Scientist: The target is a Nif11 domain-containing protein from Nostocales, possibly just one domain of it: MQRKFFISVEKKKELFHTELIKCGVNYQKAAQVAQILALEKPDELLTEKEIELTKEVCQEWLTHHKRLTSIFRDY

The starting binder is a nanobody: QVQLQESGGGLVQPGGSLRLSCAASGFDISNYWMSWVRQAPGEGREWVSDINDKYGVAFYADSVKGRFTIARDNVKNTLYLLMDSLKSDDTAVYYCARSLGTNEDLGGTDYHWGQGTQVTVSS

Predicted starting complex, target first:
């Protein structure tokens, strides 16, 4: 069963934009990628240029942060 | 058929910890934005955390940042939420969700999500 509930896209965009700027991502790039991330579209709905930009910017973010929790599975 | 089954909720004292699990079937979680969302009694749904393995990113709502950790096991096709330093404000039903995307024109995120698991934080 598919269920719909709202989540603030504007708030998520602001959170993501702030995090990217703190990592030194260019303001315009950060805004564009923050919107892409906040919309959570599957790749089929993104252009190849949008996918490439998102990967580039997330790589910059990862350079300033430790690896994500996907490698911590002590449970 | 896409299914999500949450587990691991329960009653815990303030300051305690829980690990929530979400077993997914019918799709590969590594290919989607996966989320935890919660709903407290009498309130709307609140986004908690997102993860997307493709981009190697995870994000958290300010209210849980530093206390909660989203994680996954792609071999078991299972999403986790590790919750530490729990507070009474964390009392809610927690839902695992696969994002179907947000329509900018409609202003909402569509999800496929499960039945939820109850987390109660009380002394």
């Amino acid at each position: 069963m598919q269920r719909k509930f709202f989540i603030s896209v504007e708030k998520k965009k602001e959170l993501f934009h702030t995090e990217l700027i703190k990592c030194g991502v260019n303001y315009q790039k950060a805004a564009q990628v923050a919107q892409i991330l906040a919309l959570e579209k599957p790749d089929e709905l993104l252009t190849e240029k949008e996918i490439e930009l998102t990967k580039e910017v997330c790589q910059e973010w990862l350079t300033h942060h430790k690896r994500l929790t996907s490698i911590f599975r002590d449970y | 058929q896409v299914q999500l089954q949450e587990s691991g909720g329960g009653l815990v004292q303030p300051g305690g910890s829980l690990r929530l699990s979400c077993a997914a079937s019918g799709f590969d979680i590594s290919n989607y934005w996966m989320s935890w969302v919660r709903q407290a009694p009498g309130e709307g749904r609140e986004w908690v955390s997102d993860i997307n393995d493709k981009y190697g990113v995870a994000f958290y709502a300010d209210s849980v940042k530093g206390r909660f950790t989203i994680a996954r096991d792609n071999v078991k096709n299972t999403l986790y939420l590790l919750m530490d330093s729990l507070k009474s404000d964390d009392t809610a039903v927690y839902y695992c969700a696969r994002s179907l995307g947000t329509n900018e024109d409609l202003g909402g995120t569509d999800y496929h999500w499960g039945q939820g698991t109850q987390v109660t934080v009380s002394s």

How does it sit on the target?

Colleague: It has no reliable predicted placement. The structures and all effects on binding here come from computational modelling, not measurement. Residues are numbered sequentially along each chain, without an antibody scheme, and each mutant is compared with the parent, the best design so far.

Scientist: What does Y55V in the binder's CDR2 do?

Colleague: It ranks worse, so Y55 stays. Valine removes the aromatic ring and hydroxyl, but neither design has a dependable pose, so contacts cannot explain the drop.

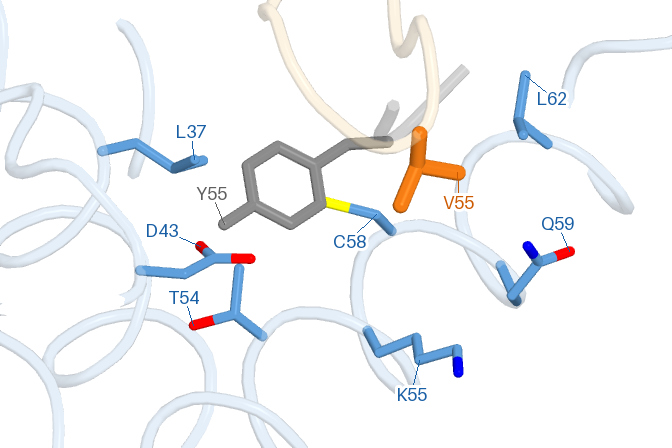
Y55V near target L37, T54, K55 and C58, with the old side chain gray, the new one orange and target residues blue. Dashes in these pictures mark polar contacts in a single prediction; the discussion ignores those that don't recur across predictions.

Scientist: And W33V, in CDR1?

Colleague: That ranks far better and becomes the parent. The nanobody now takes a defined position, with V33 against target E40. Tryptophan may have been too bulky to allow that approach.

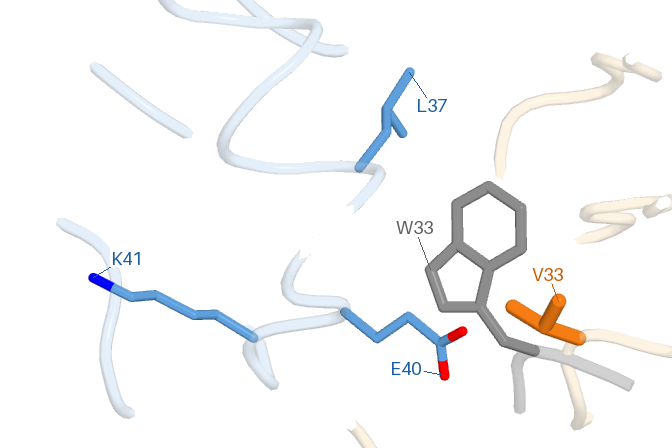
W33V beside target L37, E40 and K41.

Scientist: What about L106D in CDR3?

Colleague: The ranking is essentially unchanged, and L106 remains. Leucine lies against target F6, whereas aspartate meets the neighbouring F5. This position seems not to depend on a hydrophobic side chain.

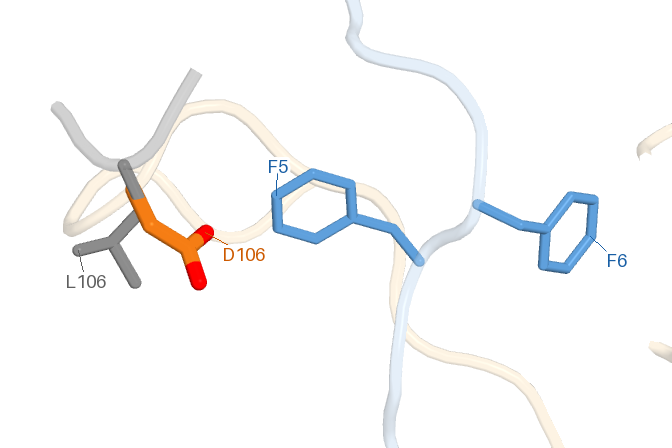
L106D with target F5 and F6.

Scientist: How does S99R, in the same loop, fare?

Colleague: It is predicted to weaken binding greatly. Serine hydrogen-bonds to target E40, while the mutant has no clear placement. Arginine could in principle pair with glutamate, but it may be too long for the space.

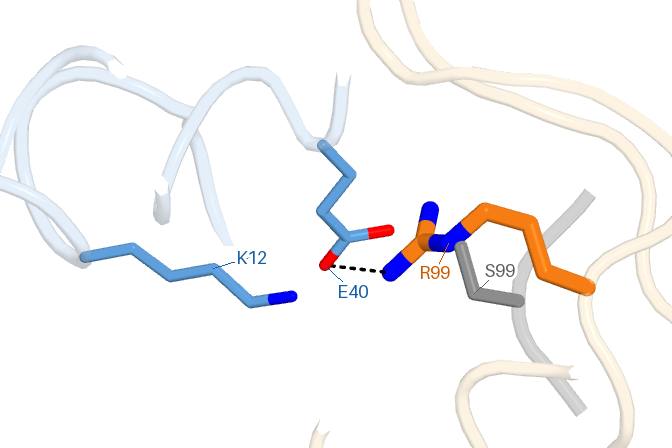
S99R near target K12 and E40.

Scientist: Suppose V33T in CDR1 comes with T102V in CDR3?

Colleague: The pair is superior by the score, and both are carried forward. T33 rests on target E40 as the similarly shaped valine did. V102 gives up threonine's hydrogen bonds to the backbone of target A38 and L39 but stays against L39, a suitable nonpolar partner. The pose shifts: binder K54 gains packing with target I36 and L37 and a hydrogen bond to the K41 backbone, while binder Y55 leaves L37. Neither mutation can be credited alone.

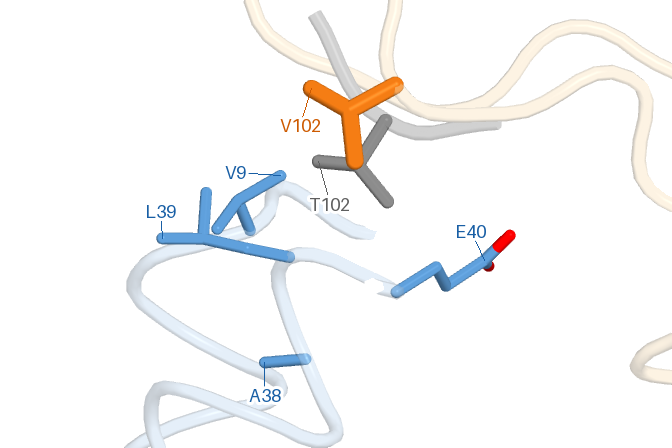
T102V among target V9, A38, L39 and E40.

Scientist: What happens with D50Q and V57W, both in CDR2?

Colleague: The mutant ranks far worse and cannot be placed with confidence. In the parent, D50 forms a salt bridge with target K12, and V57 nestles against target C58 and W61. Glutamine removes the charge and tryptophan adds considerable bulk; either could be responsible.

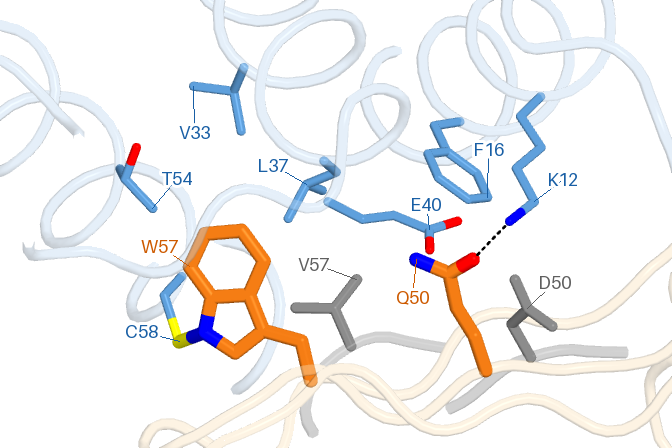
D50Q and V57W with target K12, F16, L37 and C58.

Scientist: And S99Q in CDR3?

Colleague: It is far inferior by the score. The pose that held serine's hydrogen bond to target E40 gives way to an uncertain one. Glutamine is neutral and can also hydrogen-bond, which suggests that size is the difficulty.

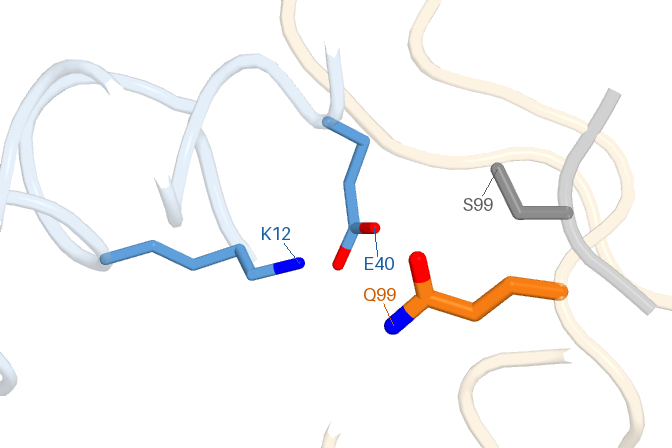
S99Q beside target K12 and E40.

Scientist: What does the charge reversal K54D do in CDR2?

Colleague: Predicted binding weakens sharply, and no trustworthy pose remains. The parent's lysine lies along target I36, L37 and T54, hydrogen-bonds to the K41 backbone and forms a salt bridge with D43. Aspartate is probably too short for those contacts and may repel D43.

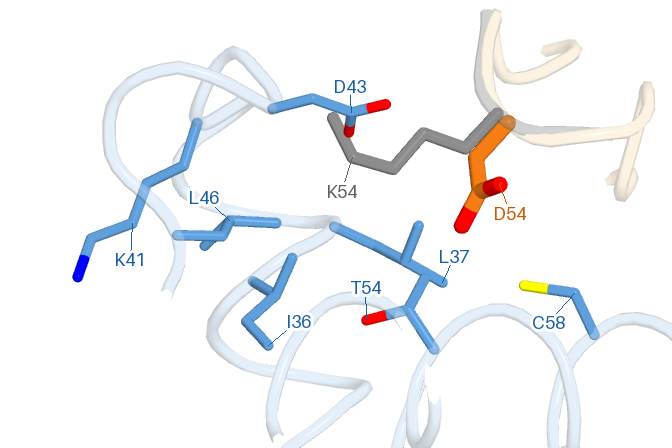
K54D laid onto the parent's pose, near target I36, L37, K41 and D43.

Scientist: How about D28T in CDR1 with F59L in CDR2?

Colleague: Together they rank better, giving a new parent. Position 28 has no consistent target contact before or after. F59 touches target L15, F16, E19 and L37; the smaller leucine keeps L15 and F16 and adds K12. Binder V57 also reaches target F16, while binder W47 loses target K12 and binder K65 loses its salt bridge to target E19. Leucine may fit this hydrophobic patch more comfortably, though its effect is not separated from that of D28T.

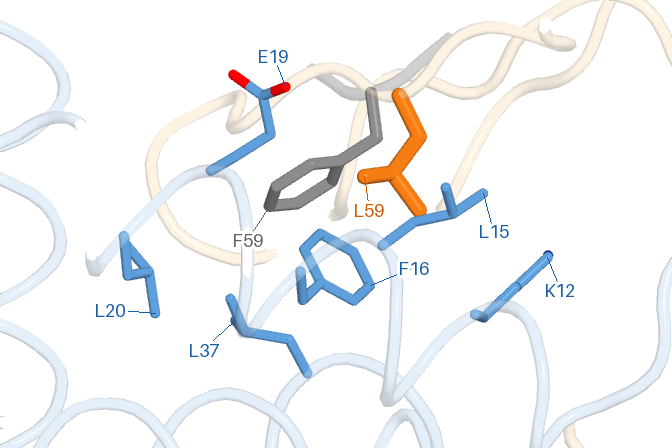
F59L among target K12, L15, F16, E19 and L37.

Scientist: What of I51N in CDR2 plus S99H in CDR3?

Colleague: That ranks far worse. Histidine keeps the hydrogen bond to target E40 and also packs against it, but binder T33, V57 and A58 lose target E40, L37 and W61, respectively. Binder Y55 gains target L37, and the K65 salt bridge returns. Neither residue at 51 steadily touches the target. The larger histidine may disturb the fit, or the polar asparagine may unsettle the nanobody's own packing.

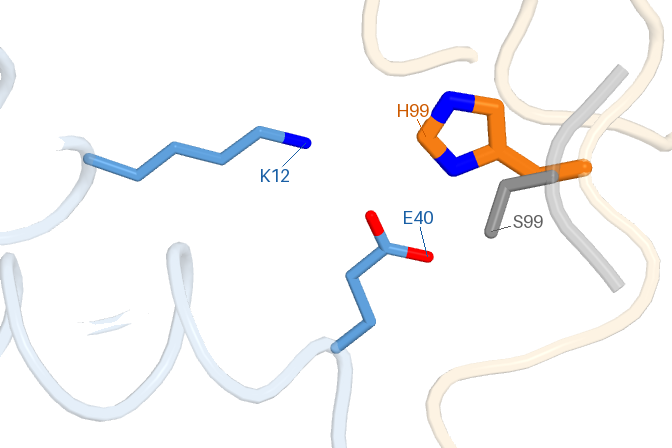
S99H with target K12 and E40.

Scientist: And two lysines in CDR2, Y55K and L59K?

Colleague: They are predicted to weaken binding substantially, leaving the placement unresolved. The parent's Y55 covers target T54, K55 and C58, and its L59 meets target K12, L15 and F16. Each mutation puts a positive charge near a target lysine, so repulsion and lost packing are both plausible.

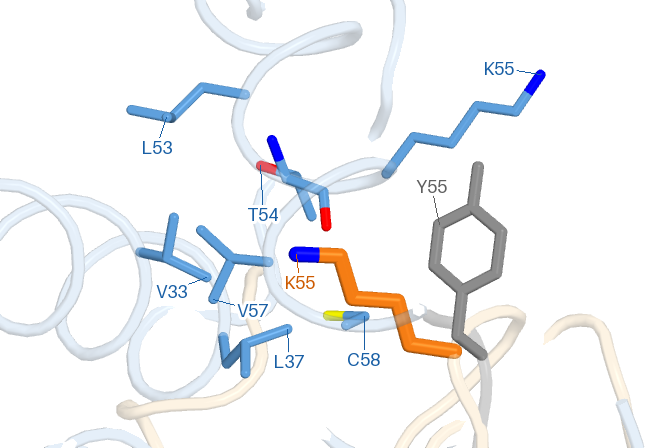
Y55K laid onto the parent's pose, near target T54, K55 and C58.

Scientist: What follows from D50N in CDR2 and Y111I in CDR3?

Colleague: By the score, the mutant is far inferior. N50 loses the salt bridge to target K12 and only grazes I7, while I111 gives up tyrosine's contact with target F6. The pose moves, bringing binder Y55 onto target L37 and binder W113 onto target F5, but binder T33 and S99 lose their contacts with target E40. Even a close neutral analogue may not replace aspartate, although the missing aromatic ring could matter too.

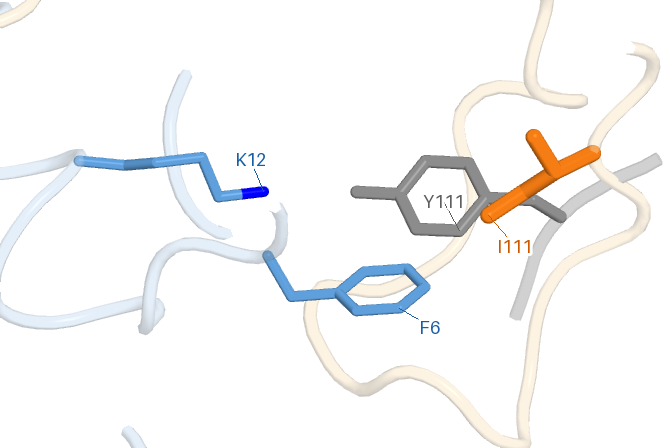
Y111I near target F6 and K12.

Scientist: How does G108T in CDR3 compare?

Colleague: It is predicted to strengthen binding and joins the parent. Glycine has no steady target contact, and threonine only brushes target V9. Nearby, however, binder G107 gains a backbone-to-backbone hydrogen bond with V9, and binder E104 settles against target L39. The benefit may be indirect, with the less flexible threonine shaping the loop.

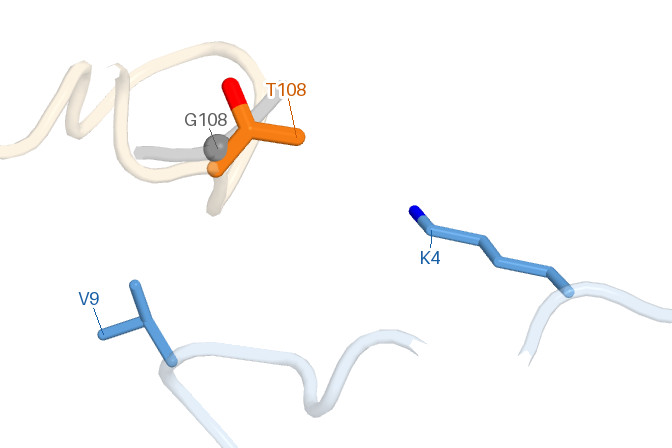
G108T beside target K4 and V9.

Scientist: What about S99R together with G107V in that loop?

Colleague: The combination ranks far worse. R99 replaces serine's hydrogen bond with a salt bridge to target E40, but comes close to the positive target K12. V107 loses glycine's backbone bond to target V9. As the pose shifts, binder R45 moves from target F6 to R3, binder W47 and Y111 pack against target F5, and binder N52 loses target L37. Since S99R alone fares badly in an earlier parent, the share due to G107V is unclear.

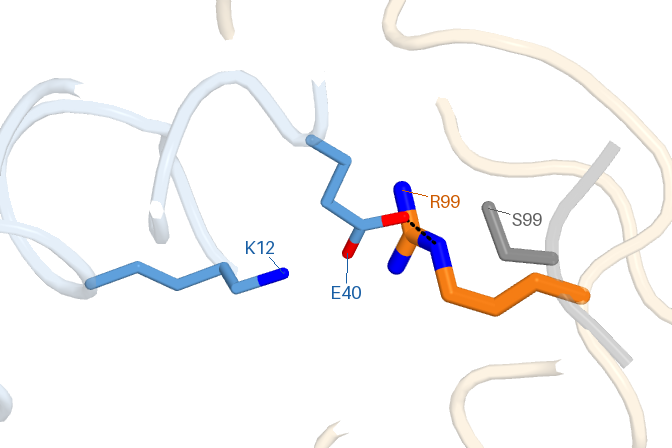
S99R with target K12 and E40.

Scientist: And D50W with G56Y in CDR2?

Colleague: Expected binding is much weaker, with no reliable pose. Tryptophan cannot reproduce aspartate's salt bridge to target K12. G56 only skims target W61, but a tyrosine there might crowd the interface or strain the loop.

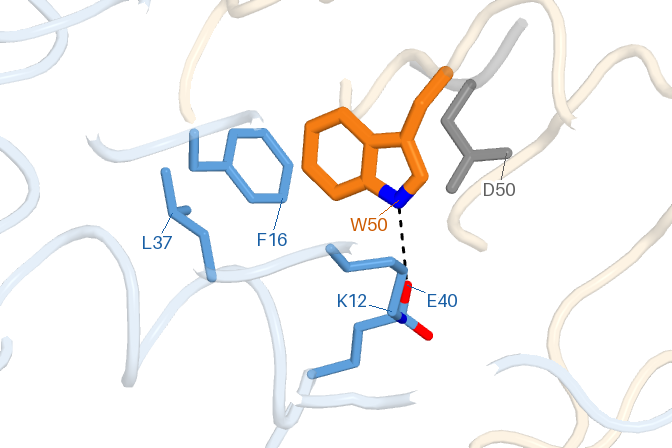
D50W among target K12, F16, L37 and E40.

Scientist: What do K54R and Y55I do, also in CDR2?

Colleague: They rank far worse. R54 keeps lysine's contacts with target L37 and the K41 backbone, trades I36 for T54, and forms a D43 salt bridge that this parent lacks. I55 keeps target C58 but exchanges T54 and K55 for L62. Meanwhile binder N52 and V57 both lose target L37. Those losses may outweigh the added charge pair.

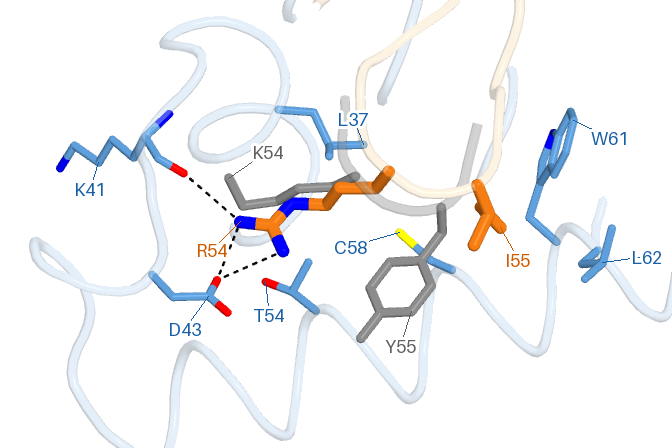
K54R and Y55I near target L37, K41, D43, T54, C58 and L62.

Scientist: Which design ranks best overall?

Colleague: The one carrying D28T, W33T, F59L, T102V and G108T relative to the start. It ranks far better than the starting design and has a confidently predicted interface.

Its sequence is: QVQLQESGGGLVQPGGSLRLSCAASGFTISNYTMSWVRQAPGEGREWVSDINDKYGVALYADSVKGRFTIARDNVKNTLYLLMDSLKSDDTAVYYCARSLGVNEDLGTTDYHWGQGTQVTVSS

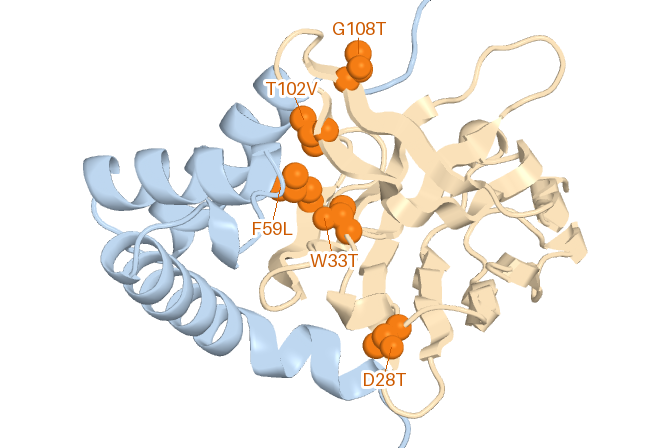
The final complex, with the target pale blue, the binder pale orange and side chains that differ from the start as orange spheres.

Scientist: So what does this target want from a binder?

Colleague: The predictions favor compact residues facing target E40: threonine or valine at binder position 33, and serine at 99. In CDR2 they favor an acidic D50 opposite target K12, a long, positive K54 reaching the target's K41 backbone, and an aromatic Y55 over target T54, K55 and C58. Binder N52 hydrogen-bonds to the target's L37 backbone, while the nonpolar V57 and L59 cover target L15, F16, L37 and W61 between them.

In CDR3, the favored arrangement has V102 against target L39, and T108 beside a G107 that bonds to the target's V9 backbone. Framework residues R45, E46, W47 and W113 meet the target's F5 to I7 stretch. The preferences at binder 50, 57, 59, 102 and 107 are less certain because they rest on paired mutations.

The predictions argue against tryptophan at 33, larger side chains at 99, a negative charge at 54 and probably any loss of charge at 50. They also caution against judging a mutant by one new salt bridge when the surrounding packing and backbone hydrogen bonds are lost.